# Varying a minibinder against a Treponema pseudouridine synthase

How does a small protein hold on to a surface that mixes exposed strand backbone, greasy side chains and charges of both signs? Each polar group it covers gives up water and needs a new partner, while each nonpolar patch needs a matching shape. That was the problem posed by this site on ribosomal large subunit pseudouridine synthase C from Treponema.

The target sequence, which may be one domain of the enzyme: MSPLSLLFENDEILLVNKAAGVSVQGGAGISHPLDDELSAQLGYRVHLVHRLDKETAGILLVAKTAAAAARWSRLFSEGQVRKDYAAVCLGLPRAGGKDLRRGTLRGFVSAHGKELPAELRFEVERSAVVPLPPPAGNASGAGGGNGAGGVSGESAPDTVTLSLVHVTLGTGRMHQIRIQMAGAGAPLAADDQHGDFRLNKKIRRIGIKRLHLAAVRLTLPLDGAARSFSIPLPPHMQRTVDAWLPES

The starting minibinder, 91 residues long: SPLWWDPGDDPELTPLWDEAWEAPRYLRAHPDDDGPRARRTRRRFAELAGRILAHLERNGEPGLARRQEAFFAVVDPEAAARGRELADRLL

In silico complex, binder last:
């Protein structure tokens, strides 16, 4: 594995940029989790404070000692850490029968058998209706004569609406963004657990294969003030944005 | 799962929703609290729920009001019922 690049370090904490597909913590069937990799490179045990899903890229805070982990875990649970995410969603969020360009979503998510309050704010930065090419097995027949009962295997050209969404959290429940955005009618692109599985198969034809969610900014209470740390979009998300969601 | 939605463009509504959200935050963090603070929290929640519902209905959003009422009932069904009664009086 490549040496990890730190975004920030002080006497209590480290910030790292987690790649998509890397598990934060070990478990059954998990080799090379990030906490073990960091501990090995640093020569001492790091302690988890919060998690990102395996497929979620972005800024992860880890503690250098157990005492720091307790302090920072409390700051996270008390909403003293602001978390900003970038997402690519399928469709636009909807409530009350209308598409929303911004809003606050509040609801409950389960954690250890308990329903916990969860809140996010979102803003749709850009959206586009994207044409989907026909499936590879159908491409050669698109121009053929199909009027006389050629209904099998032929489909009308499909489209998908993609949206680039900024999401702000004060807390992070397991899968919160994935659940709440799907519940608002705008599931995350390539979310194999909470997303639109049929559309996920279709968007593979335009190269969208990994979850489009990244923790792109973290704002921490340091030295009596709020400090922000930011990263660019991970490569798989940047490719999607460049191809389909350019700035106008 | 039910969602509580606020677009953030109504300066009268957003503060009501922000304050109302304190109820589930407190009650879920203190599930065993039956004391004066929990009772005060539920009463305030009922008042805010009623004001939110009345505001939505007065402003032509009865569909959204019904969805918000259902969400309030998930938080505290008795407070939601009292909120509905208050909304009816305000209308």

All structures and outcomes here are computed predictions, untested by experiment.

At the start, the binder's strand paired with target T104 and R106, while its first and third helices lay against the region around target F108. Each design made one change to the reference, meaning the best design so far, and was ranked against it.

## D to Q at position 6

Binder D6, in the strand, made a backbone-to-backbone hydrogen bond with target T104. Predicted affinity after the change to Q stood below that of the reference, so D stayed.

Q6 rested against target A95, L100 and T104, but the backbone bond disappeared and the binder shifted, bringing its W17 against target R106. The new packing apparently did not make up for losing aspartate.

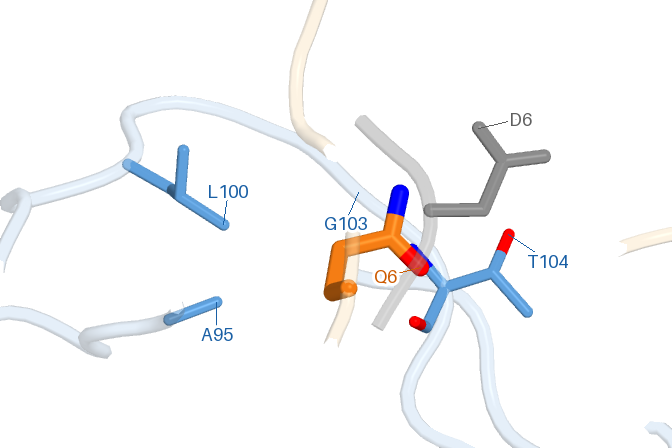
D to Q at position 6, with the old side chain in gray, the new one in orange and target A95, L100, G103 and T104 in blue. Each close-up shows one of several predicted models, with close polar atoms joined by dashes; the text follows the consensus of the predictions, so the two can differ.

## W to Y at position 4

In the same strand, binder W4 paired its backbone with target R106 and also leaned against that residue. With Y, the affinity prediction came back about flat, and W was retained.

Y4 preserved the backbone bond without the packing. Binder D9 gained a salt bridge to target K98, while binder R28 lost its hydrogen bond to the backbone of target E115. These gains and losses may have cancelled.

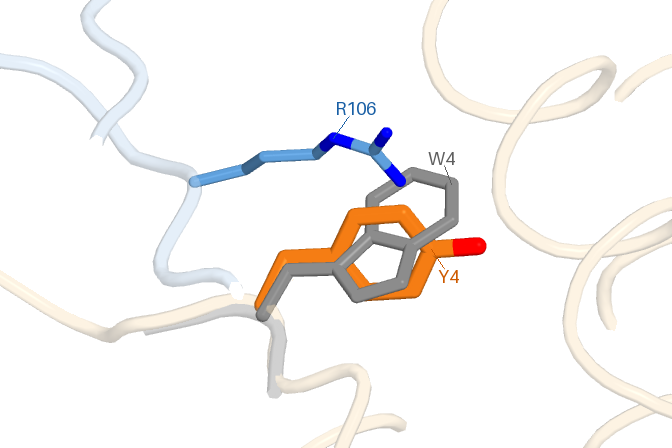
W to Y at position 4, beside target R106.

## R to I at position 25

Binder R25, in the first helix, only grazed target P117. Put simply, the change to I was predicted to leave the binder sticking much as before, and it was not kept.

I25 made no lasting contact with the target, and there had probably been little to lose.

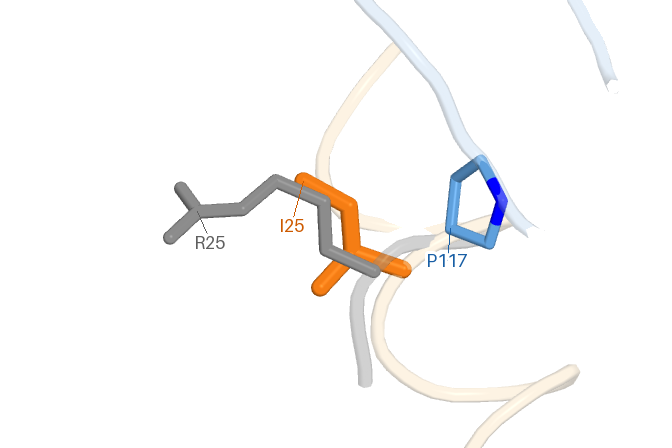
R to I at position 25, with target P117.

## E to R at position 61

Binder E61 reached from a loop to form a salt bridge with target K98. In the R variant, the modelled hold on the target was weaker than in the reference, so E remained.

R61 found no stable partner, although binder W5 gained a hydrogen bond to the backbone of target R94. Reversing the charge likely removed a useful attraction to the lysine.

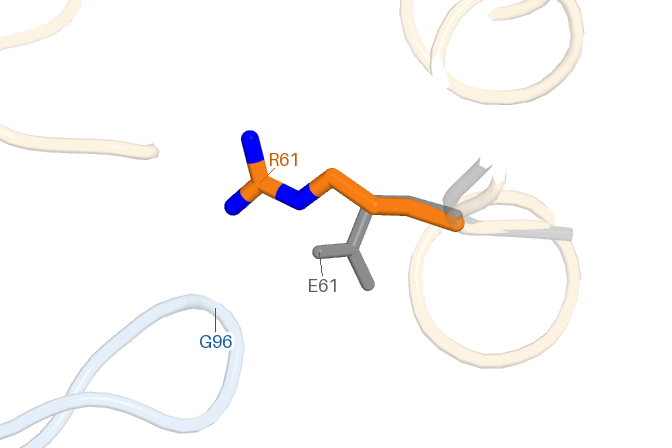
E to R at position 61, with target G96 and the old binder laid onto the new pose.

## V to Y at position 74

Binder V74, in the third helix, sat against target F108. When Y replaced it, predicted binding went up, and this design became the reference.

Y74 still met F108 and added a hydrogen bond to target E115. Binder R28 also traded its bond to the E115 backbone for a salt bridge with that residue. Tyrosine plausibly suited the spot because its ring offered nonpolar surface while carrying a hydroxyl out to the acid.

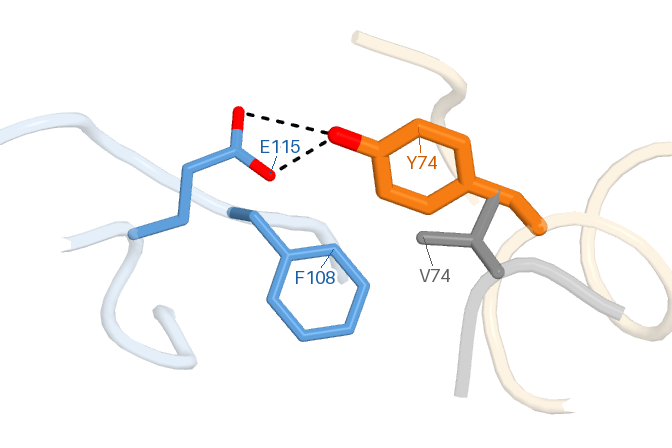
V to Y at position 74, with target F108 and E115.

## P to W at position 24

Binder P24 nestled against target F108 from the first helix. When W was introduced, what we saw was far looser predicted binding, and P stayed.

The variant could not be placed reliably on the target, leaving its contacts unknown. A bulky indole may simply not fit where the compact proline ring did.

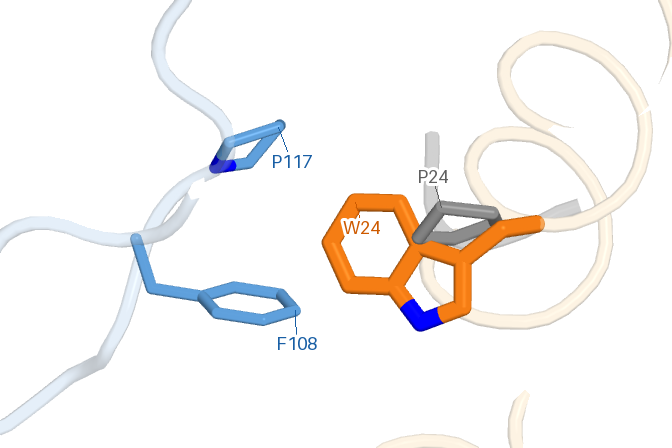
P to W at position 24, with target F108 and P117.

## D to S at position 6

In the reference, now carrying Y74, binder D6 still paired with the backbone of target T104. Computed affinity with S fell below that of the reference, and the change was dropped.

S6 only brushed target T104 and R106, and the salt bridge from binder R28 to target E115 vanished. Serine may have supported the local strand geometry less well.

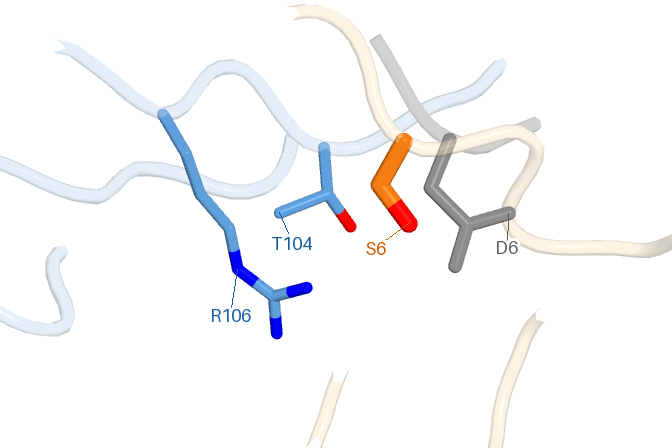
D to S at position 6, with target T104 and R106.

## D to T at position 6

This design also replaced binder D6, the backbone partner of target T104. For T, the affinity prediction pointed down, leaving the reference unchanged.

T6 scarcely reached T104, and binder R28 again lost its salt bridge to target E115. Threonine generally favors strands, but that tendency was evidently not enough here.

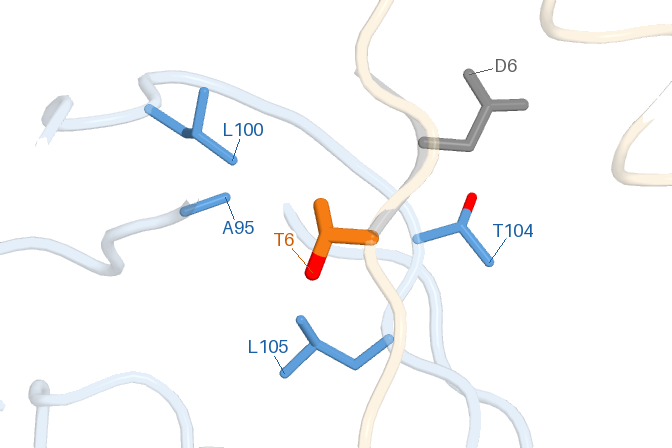
D to T at position 6, with target A95, L100, T104 and L105.

## R to Y at position 25

In the current reference, binder R25 lay against target P117. In plain terms, Y made the modelled binder stick less tightly, so R was kept.

Y25 also lay against P117, and binder L3 gained contact with target L105. These contacts do not explain the decline. Since isoleucine had been tolerated earlier, the large ring may have mattered more than the missing charge.

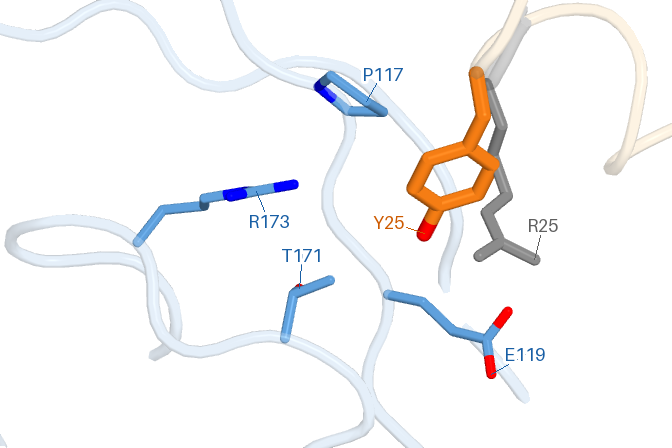
R to Y at position 25, with target P117, E119, T171 and R173.

## R to N at position 67

Binder R67, in the third helix, made only glancing contact with target G96. In the N variant, the predicted association was stronger than in the reference, and N67 was carried forward alongside Y74.

N67 was similarly peripheral. Elsewhere, binder W5 gained a hydrogen bond to the backbone of target R102, and binder Y74 settled against target E115. The benefit may have been indirect, with a shorter, neutral side chain letting other residues seat better.

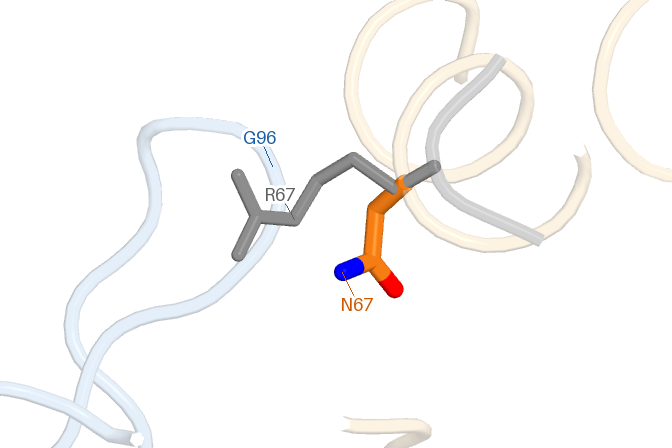
R to N at position 67, near target G96.

## D to Q at position 6, with N67 and Y74

Binder D6 retained its backbone bond to target T104 in the updated reference. When Q was applied in this setting, predicted binding went down, and D stayed.

This time Q6 kept the backbone bond, rested on T104 and hydrogen-bonded to target R106. The backbone of binder W17 also bonded to R106, while binder W5 lost its bond to target R102. Broken strand pairing therefore cannot explain every loss at position 6. Aspartate's negative charge may help near this arginine-bearing strand, though the contacts do not establish that.

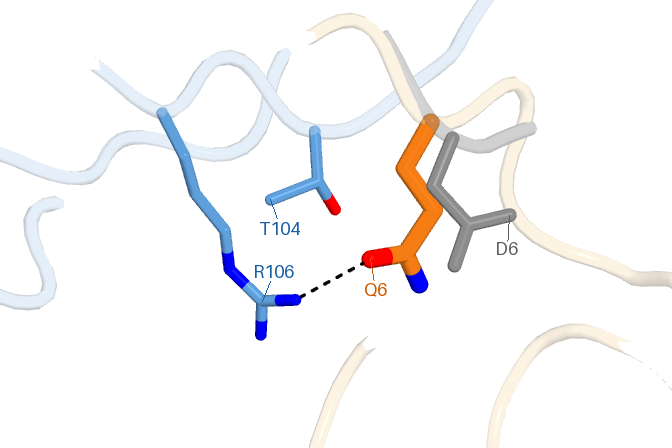
D to Q at position 6, with target T104 and R106.

## D to P at position 6

The backbone link from binder D6 to target T104 was again the starting point. With P introduced, the prediction showed much looser binding, and the change was set aside.

P6 touched T104 without the hydrogen bond. Binder S1 switched its hydrogen bond from the backbone of target F108 to target E115, and binder W17 met target R106. Binder W5 lost its bond to target R102, and binder R25 left target P117. Proline removes the charge, lacks an amide hydrogen and constrains the backbone, which together could explain the larger penalty.

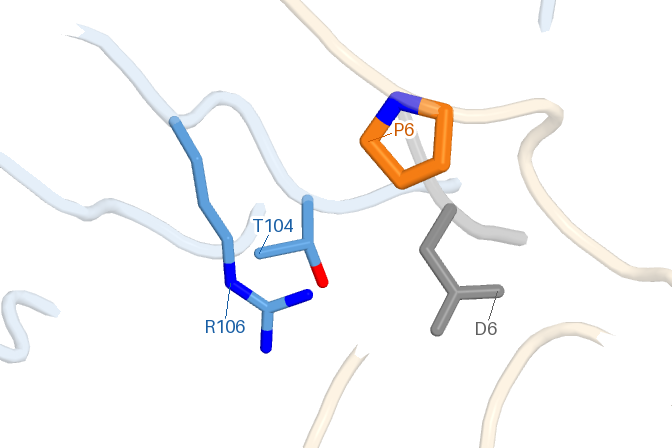
D to P at position 6, with target T104 and R106.

## W to K at position 21

Binder W21, in the first helix, spread across target R106, G107 and P117. Predicted affinity after the change to K stood far below that of the reference, so W remained.

No dependable binding arrangement emerged. Lysine probably could not cover the surface left open by the target's glycine, and it would bring positive charge near R106.

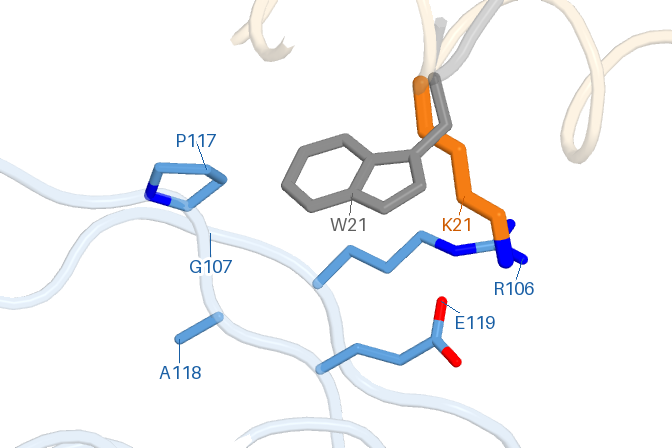
W to K at position 21, laid onto the earlier design's pose, with target R106, G107, P117, A118 and E119.

## W to E at position 21

The same binder tryptophan, covering target R106, G107 and P117, was next changed to an acid. The affinity prediction came back sharply down, and the reference held.

Again the binder's placement was uncertain. With both charges faring badly, the likeliest shared cause was loss of the broad aromatic face.

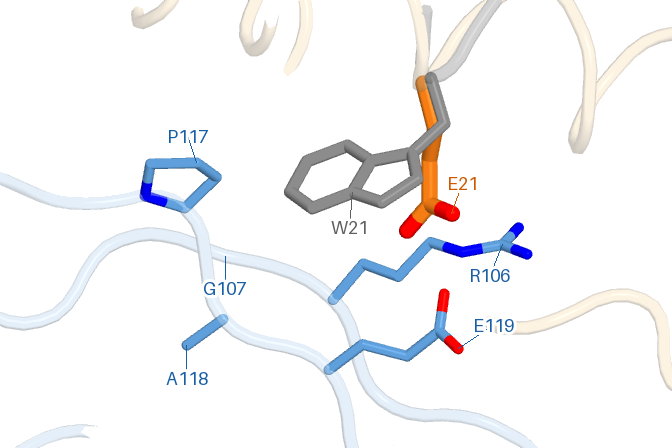
W to E at position 21, laid onto the earlier design's pose, with target R106, G107, P117, A118 and E119.

## W to L at position 4

Binder W4 still met target R106 through both backbone pairing and packing. Simply put, L was predicted to make the binder stick more tightly, and it joined the reference.

L4 kept both interactions, whereas tyrosine had kept only the pairing. Binder W5 gained contact with target P93, R94 and A184 but lost its bond to target R102, and binder Y74 and V75 came away from target F108. Leucine may have let the strand settle differently while still supporting R106.

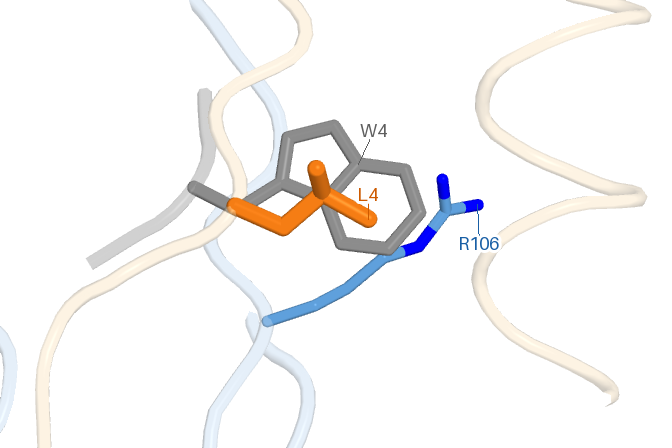
W to L at position 4, beside target R106.

## W to V at position 5

From the strand, binder W5 touched target P93, R94, A95, L100, L105, F122 and A184. In the V variant, the computed grip was stronger than in the reference, and V5 was adopted.

V5 touched only target A95 and L105, and binder P7 lost contact with target L100. However, binder L64 met target A95, binder N67 closed on target G96, and the backbone of binder W17 bonded to target R106. A small, strand-favoring residue may have let the helices approach more closely, outweighing its own reduced reach.

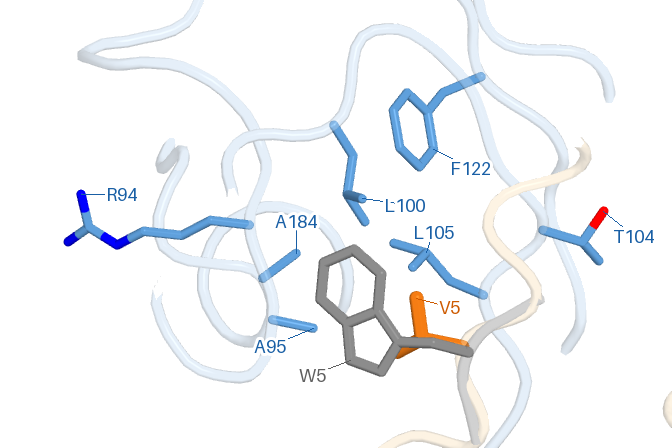
W to V at position 5, with target R94, A95, L100, T104, L105, F122 and A184.

## D to E at position 18

Binder D18, in the first helix, formed a salt bridge with target R106. When E took its place, predicted binding stayed about flat, so D was retained.

E18 only skimmed R106. Binder W17 lost its backbone bond to that arginine, and binder E61 lost its packing against target K98. The contacts do not explain why this cost so little, but the D18 salt bridge appeared dispensable.

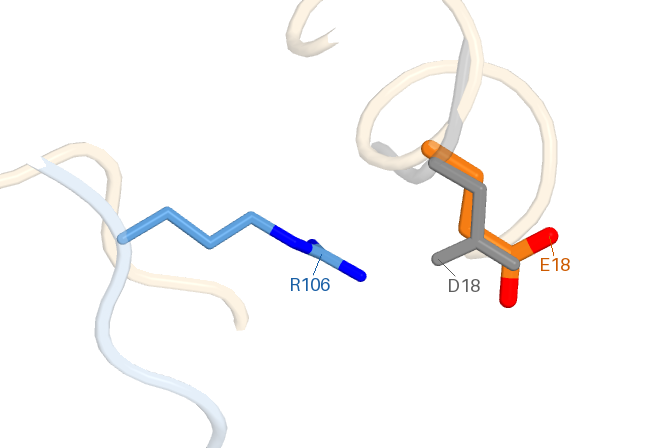
D to E at position 18, with target R106.

## The design with L4, V5, N67 and Y74

The best design overall combined W to L at position 4, W to V at position 5, R to N at position 67 and V to Y at position 74. Its predicted binding ranked far above that of the start, and its interface was modelled with confidence.

Its sequence: SPLLVDPGDDPELTPLWDEAWEAPRYLRAHPDDDGPRARRTRRRFAELAGRILAHLERNGEPGLARNQEAFFAYVDPEAAARGRELADRLL

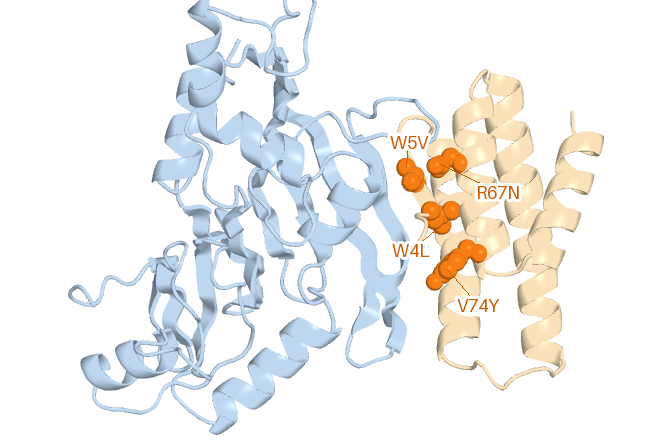
The whole final complex, with the target in pale blue, the binder in pale orange and side chains that differ from the start as orange spheres.

## What this target wants from a binder

The predictions favored a binder strand whose positions 4 and 6 paired with the backbone of target R106 and T104. Leucine at 4 and valine at 5 did better than tryptophan, with the valine meeting target A95 and L105. At position 6, aspartate outranked glutamine, serine, threonine and especially proline.

In the binder's first helix, they favored compact proline at 24 against target F108 and broad tryptophan at 21 over target R106, G107 and P117. Around that center, they preferred an acid at binder position 61 for target K98, a short neutral amide at 67 near target G96, and tyrosine at 74 to reach target E115. Binder position 18 accepted either acid, and 25 tolerated isoleucine.

The changes to avoid, by these predictions, were replacing D6, putting a charged residue at 21, placing a large ring at 24 or 25, and reversing the charge at 61.